Interviewer: A lone tryptophan sits in a loop at this site on a bacterial hydrogenase maturation protease, alongside aliphatic side chains and several glutamates.

The target is: MKTLVLGLGNDILADDAVGILAARALKERLGGVADVQETSWHGVALLELFIGYERAILLDAVMTGKHAPGTVIEINPDDLAPIQGASPHFTGLPEMIAMAKELELEFPENFRIFAVEVADPHTIGGEMTPAVRDAIPALCDRVCAALGEPPAKS

The starting minibinder, 86 residues long, is: SLYALVEAIGEEFAGKTLNKAEKRAFAEEKKQEVKAYMRANGIPEYFVDFFARLLEEYAETLSVRFFKFLALIADRIDKVMERRAQ

A model of the two together, with the target as the first chain:
């Protein structure tokens, strides 16, 4: 199954690096299993990257205020519109998904979002919050679990 | 067709060597041209807005690959409009 793992964020903005750093860590673990990429772009600009993949996993930082920093959560793509403000990287993403359907593009049917609740996604050159940094292994494990389907699926 | 317009824009881009500021100016100019074309041809505003956002978001990083992607989008829009006119 052709798979994209895409880390969203900016590695100079404290906790906003969490998706980027997780993608970098996963690149070594997923060699040959998935295409692992990172980007600081968002929303509709990402559409090109998704075309032709059967499965996609997004990694991002969120500030929902509903969880302790370092909490790993899965966001249902159908719930993105009401929570677009939780991450600048979600801006335009619901529109991108809706447009892919409207134009009948080869967009991934299996599209999942894993995020880490963060405390500081803004400080330029800032250190990552320890709880957020310490969540990276768990985030990576969630991604590997999502991709490491039992052999009976092949 | 929207596809033909976008292909022509891509060919024009491919013949140029542009820095970031020149790419932004090219994108803005072509954004207005494409919006005008789409509106004149009855293409719904939500397609116009989507196409314009693509040009805005890629304005500093325009490439031949990007215009091939835009042409794919344009072709799909043309096909949707053709189906709706039937």
């Amino acid at each position: 199954m052709k798979t994209l793992v895409l880390g969203l964020g900016n590695d100079i903005l404290a906790d906003d690096a969490v998706g980027i750093l997780a993608a970098r860590a996963l690149k070594e673990r997923l060699g040959g299993v998935a295409d692992v990429q990172e980007t600081s772009w968002h929303g509709v600009a990402l559409l090109e990257l998704f075309i032709g993949y059967e499965r996609a996993i997004l990694l991002d930082a969120v500030m929902t205020g509903k969880h302790a920093p370092g909490t790993v959560i899965e966001i249902n793509p159908d719930d993105l519109a009401p929570i677009q403000g939780a991450s600048p990287h979600f801006t335009g993403l619901p529109e991108m998904i809706a447009m892919a359907k409207e134009l009948e593009l080869e967009f991934p049917e299996n599209f999942r979002i894993f995020a880490v609740e963060v405390a500081d996604p803004h400080t330029i050159g800032g250190e990552m919050t320890p709880a957020v940094r310490d969540a990276i292994p768990a985030l990576c494990d969630r991604v590997c679990a999502a991709l490491g389907e039992p052999p009976a699926k092949s | 067709s929207l596809y033909a317009l976008v292909e022509a824009i891509g060919e024009e881009f491919a013949g140029k060597t542009l820095n970031k500021a020149e790419k932004r100016a090219f994108a803005e100019e072509k954004k207005q041209e494409v919006k005008a074309y789409m509106r004149a041809n009855g293409i719904p505003e939500y397609f116009v807005d989507f196409f314009a956002r693509l040009l805005e978001e890629y304005a500093e990083t325009l490439s031949v690959r990007f215009f091939k992607f835009l042409a794919l989008i344009a072709d799909r829009i043309d096909k949707v409009m053709e189906r709706r006119a039937q």

How do they meet?

Designer: The binder lays its third and fourth helices against the target. Every structure and outcome here comes from computation, with no measurement behind it. Each design is compared with the template, meaning the best design so far.

Interviewer: What does L54R+R65N do?

Designer: Predicted affinity decreases sharply. In the template, Leu54 on helix 3 rests against target Val44, and Arg65 on helix 4 pairs with target Glu48. The variant has no reliable placement. Putting a charge beside valine or removing the salt bridge could be responsible, but this design cannot separate them.

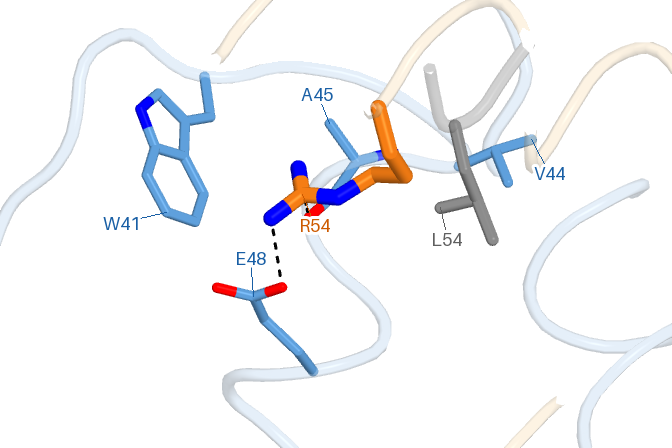
L54R beside target Val44 and Ala45, with the old side chain gray, the new one orange and target residues blue. Dashes in these pictures mark polar contacts in a single prediction; the text counts only contacts that most of the models share.

Interviewer: And F50E?

Designer: It is expected to hurt badly. Binder Phe50, on helix 3, nestles among target Val44, Leu47 and Met99, and with glutamate no convincing complex emerges. Burying a carboxylate on that nonpolar patch is probably too costly.

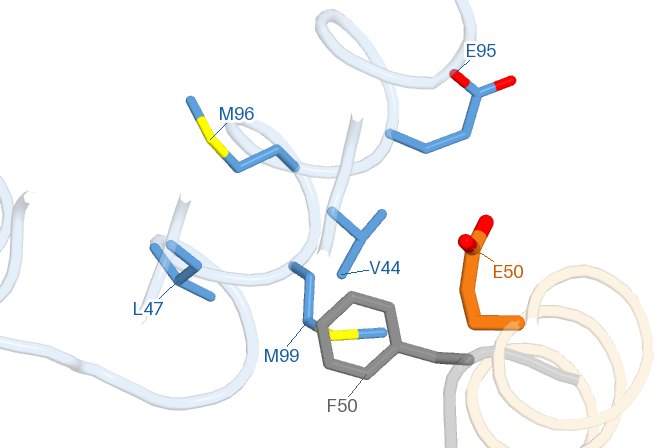
F50E facing target Val44, Leu47 and Met99.

Interviewer: What about R53K?

Designer: Predicted affinity holds about steady, so the template stays. Lysine keeps the positive charge and the salt bridge from helix 3 to target Glu95, and also touches target Val44.

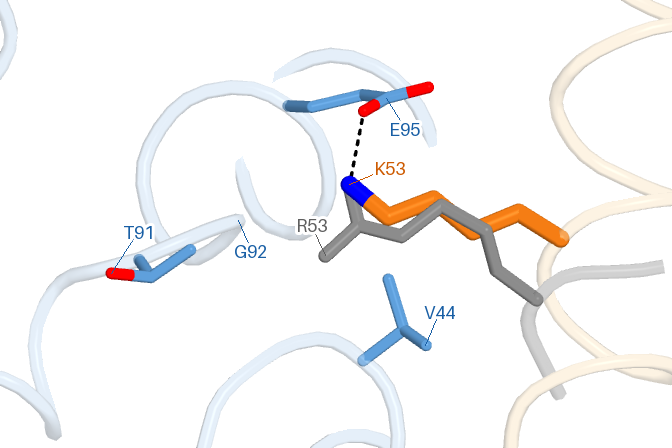
R53K near target Val44 and Glu95.

Interviewer: How does E57R+R83Q fare?

Designer: Predicted affinity decreases. Binder Glu57 lies against target Ala45 and hydrogen-bonds to its backbone, while binder Arg83 pairs with target Glu104. The variant's position is too uncertain to read new contacts, and either replacement could be at fault.

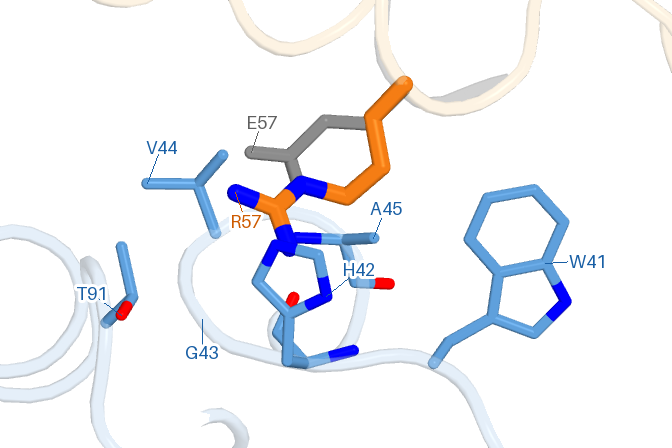
E57R, overlaid on the template's pose, near target Val44 and Ala45.

Interviewer: What happens with V80H?

Designer: Little change is expected. Val80 on helix 4 only grazes target Glu102 and Leu103. Histidine leans on Glu102, but binder Arg84 loses its salt bridge to that residue, so the effects may cancel. Valine stays.

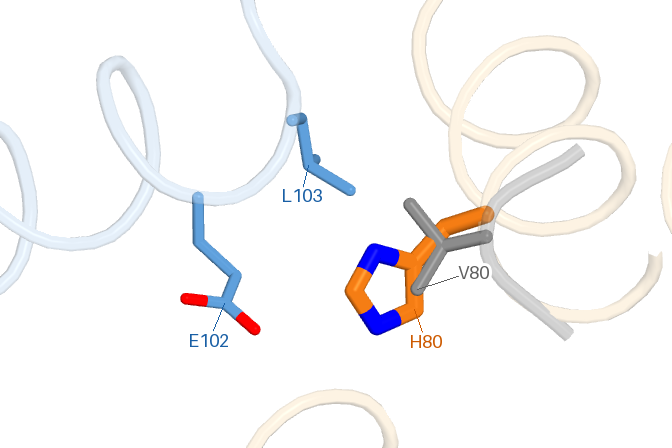
V80H beside target Glu102 and Leu103.

Interviewer: And F50Q+F69Y?

Designer: That pair is expected to hurt greatly, and yields no dependable pose. Glutamine puts a polar amide where Phe50 meets the nonpolar patch. Tyrosine adds a hydroxyl to the helix 4 ring that covers target Leu47 and Glu48. Added polarity is a plausible cause, though neither replacement is isolated.

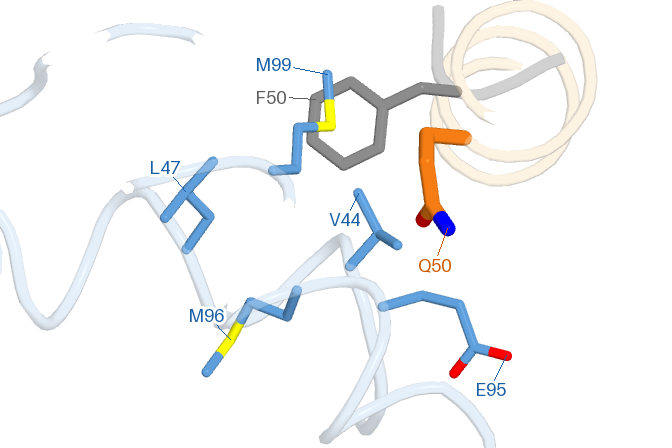
F50Q facing target Val44, Leu47 and Met99.

Interviewer: What does F47M give?

Designer: Predicted affinity increases, and this becomes the template. Phe47 on helix 3 touches target Met99, Glu102 and Leu103, and methionine keeps the first two. Binder Tyr46 now reaches Met99, and binder Tyr58 hydrogen-bonds to target Glu48, while Arg53 loses its salt bridge and binder Ile73 leaves Leu103. Perhaps the flexible side chain lets the helices settle more comfortably.

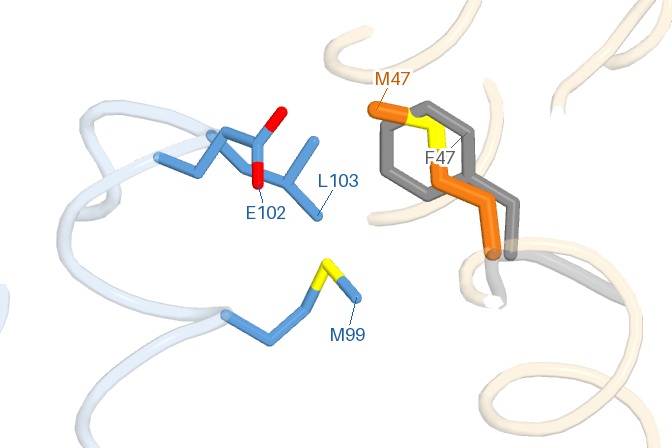
F47M against target Met99, Glu102 and Leu103.

Interviewer: How about F69H?

Designer: There is a large decrease in predicted affinity. Binder Phe69 lies over target Leu47 and Glu48, and the histidine variant cannot be placed with confidence. A smaller, more polar ring probably covers the leucine poorly.

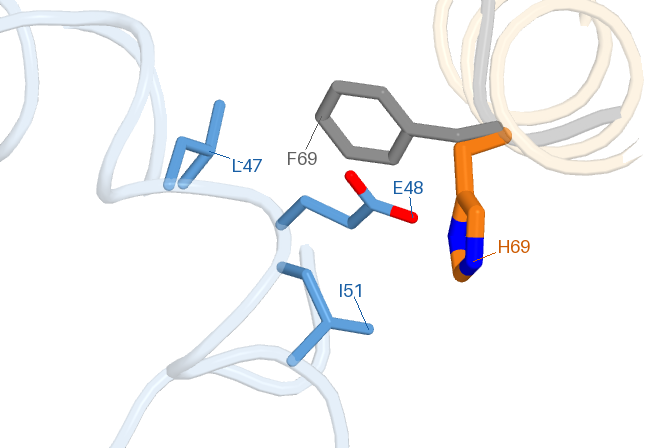
F69H, overlaid on the template's pose, near target Leu47, Glu48 and Ile51.

Interviewer: What comes of F50W+R76E?

Designer: Predicted affinity decreases steeply. Tryptophan still touches target Val44, Leu47 and Met99. Arg76 on helix 4 pairs with target Glu104, hydrogen-bonds to the backbone of Leu103 and touches Leu103 and Leu105; glutamate keeps only Leu105. Binder Tyr58 also loses contact with target Trp41 and its hydrogen bond to Glu48. Both replacements could contribute.

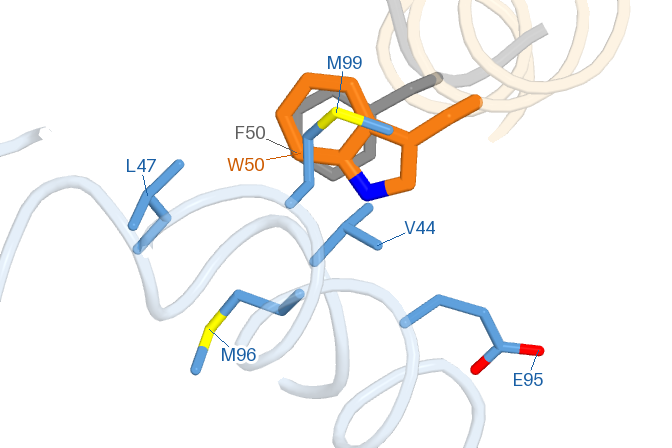
F50W among target Val44, Leu47 and Met99.

Interviewer: And R76E alone?

Designer: It too is expected to hurt severely, leaving no trustworthy pose. Glutamate cannot donate arginine's hydrogen bond and probably repels target Glu104. Since this replacement suffices for a large loss, tryptophan's own effect at position 50 remains unknown.

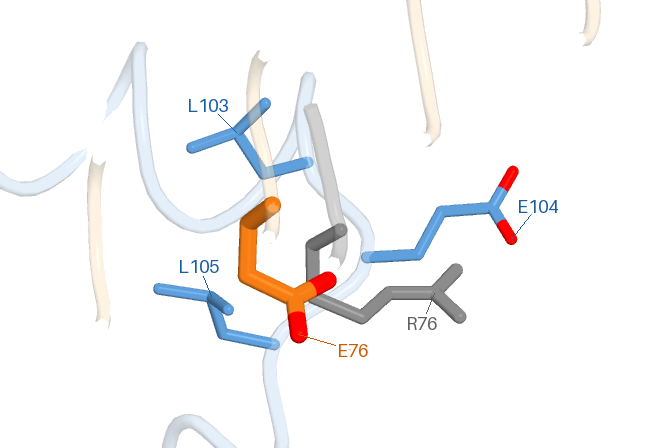
R76E beside target Leu103, Glu104 and Leu105.

Interviewer: What does R65P do?

Designer: Predicted affinity is essentially unchanged, and arginine is retained. Proline gives up the salt bridge and scarcely reaches target Glu48. Possibly in compensation, binder Arg53 regains target Glu95 and binder Glu57 hydrogen-bonds to the backbone of target Val44.

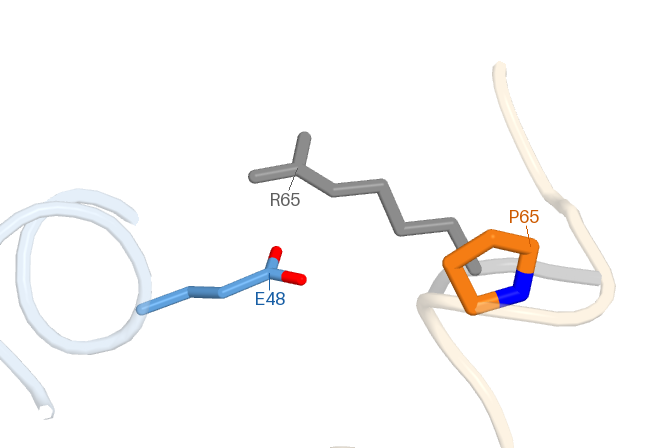
R65P near target Glu48.

Interviewer: How does L72Y+I73V turn out?

Designer: It is expected to help, and both helix 4 replacements enter the template. Leu72 only brushes target Ile51, whereas tyrosine lies against Ile51 and Leu105 and hydrogen-bonds to the backbone of Glu106. Val73 loses isoleucine's contact with Leu105 and just skims Leu103, while binder Phe69 gains Ile51. Tyrosine's reach and hydroxyl seem suited to this loop surface, but the credit belongs to the pair.

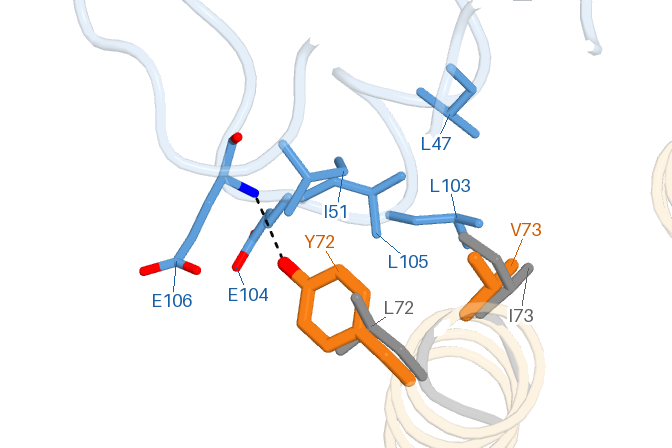
L72Y+I73V near target Ile51, Leu103, Leu105 and Glu106.

Interviewer: What about Y58R?

Designer: Predicted affinity increases, so arginine is carried forward. Tyr58 on helix 3 touches target Ala45 and hydrogen-bonds to its backbone and to Glu48. Arginine instead lies against target Trp41 and forms a salt bridge with Glu48; its flat, charged tip plausibly suits both ring and acid. Elsewhere, binder Phe50 gains target Met96, and binder Glu57 leaves target Val44.

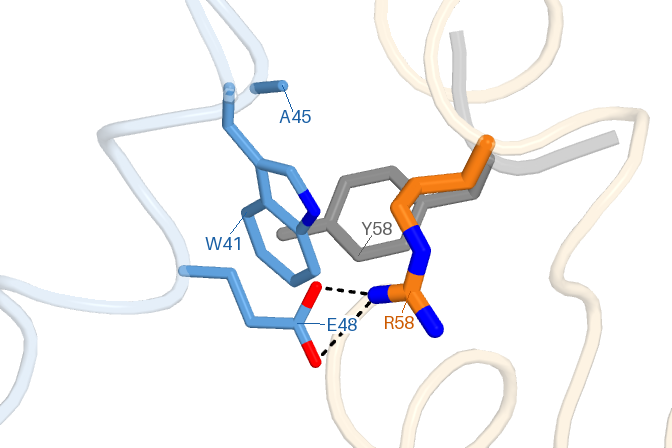
Y58R with target Trp41, Ala45 and Glu48.

Interviewer: And L54M?

Designer: No real change is predicted, and leucine stays. Both side chains offer target Val44 a nonpolar surface. Binder Glu57 gains a hydrogen bond to the backbone of target Ala45, without evident benefit.

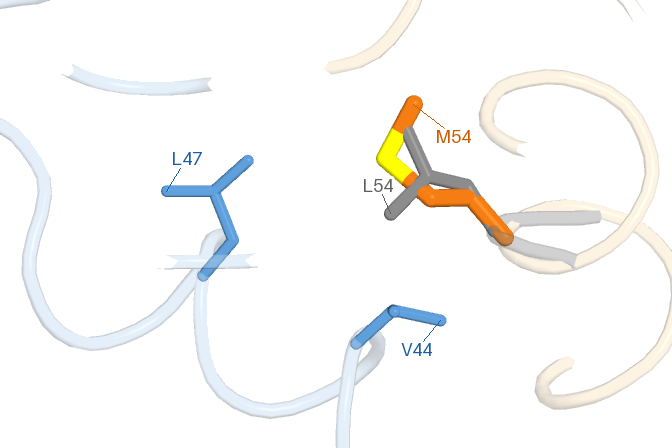
L54M beside target Val44 and Leu47.

Interviewer: What is the effect of R76L+V80Q?

Designer: It is expected to hurt. Leucine keeps contact with target Leu105 but loses arginine's backbone hydrogen bond and salt bridge, and binder Arg83 loses target Glu104 too. Glutamine touches target Leu103, as valine does. The lost polar contacts are a likely cause, although glutamine's share is unresolved.

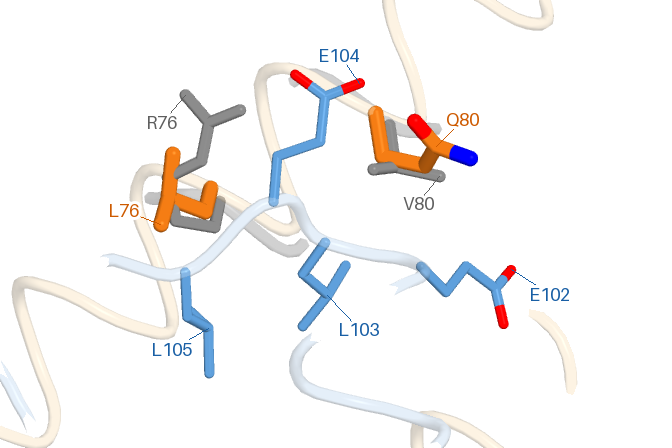
R76L+V80Q along target Glu102, Leu103, Glu104 and Leu105.

Interviewer: How does R53K fare on this template?

Designer: Predicted affinity again stays level, so it is not kept. Both side chains touch target Val44. Lysine adds a salt bridge to target Glu95, while binder Phe50 loses target Met96.

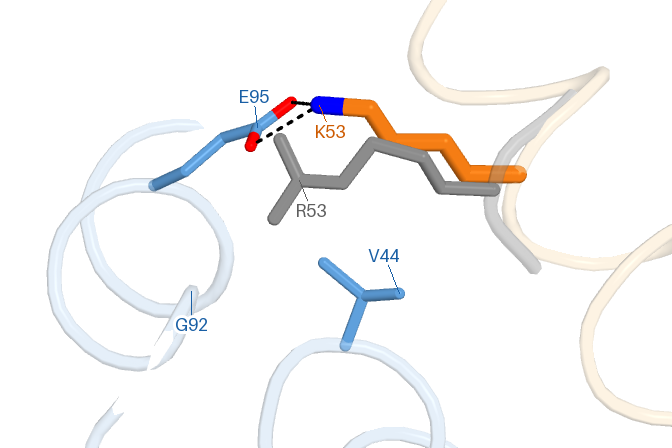
R53K near target Val44, Gly92 and Glu95.

Interviewer: Which design comes out best overall?

Designer: The one carrying F47M+Y58R+L72Y+I73V, with a confidently modelled interface and predicted affinity far above the start.

Its sequence is: SLYALVEAIGEEFAGKTLNKAEKRAFAEEKKQEVKAYMRANGIPEYMVDFFARLLEERAETLSVRFFKFLAYVADRIDKVMERRAQ

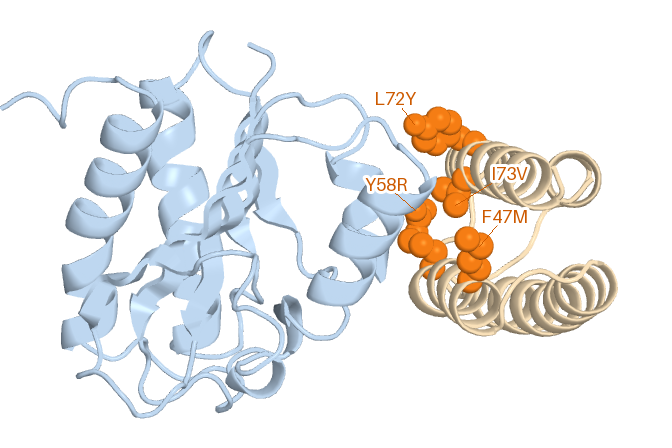
The whole complex, target pale blue and binder pale orange, with the side chains of F47M+Y58R+L72Y+I73V as orange spheres.

Interviewer: So what does this target want from a binder?

Designer: The predictions favor a nonpolar center bordered by positive charge. In the center, binder Phe50 covers target Val44, Leu47, Met96 and Met99, and binder Phe69 covers Leu47 and Ile51. Binder position 54 accepts leucine or methionine, and 47 does better with methionine than phenylalanine. Tyr72, together with Val73, extends the interface to target Glu106.

At the border, they favor binder Arg76 by target Glu104 and binder Arg58 by target Trp41 and Glu48. Some salt bridges seem dispensable, since position 65 tolerates proline and restoring the bridge from 53 changes little. The predictions argue against an acid at 50 or 76 and histidine at 69 and, less directly, from paired replacements, against adding other polar groups to the center or trading Arg76 for leucine.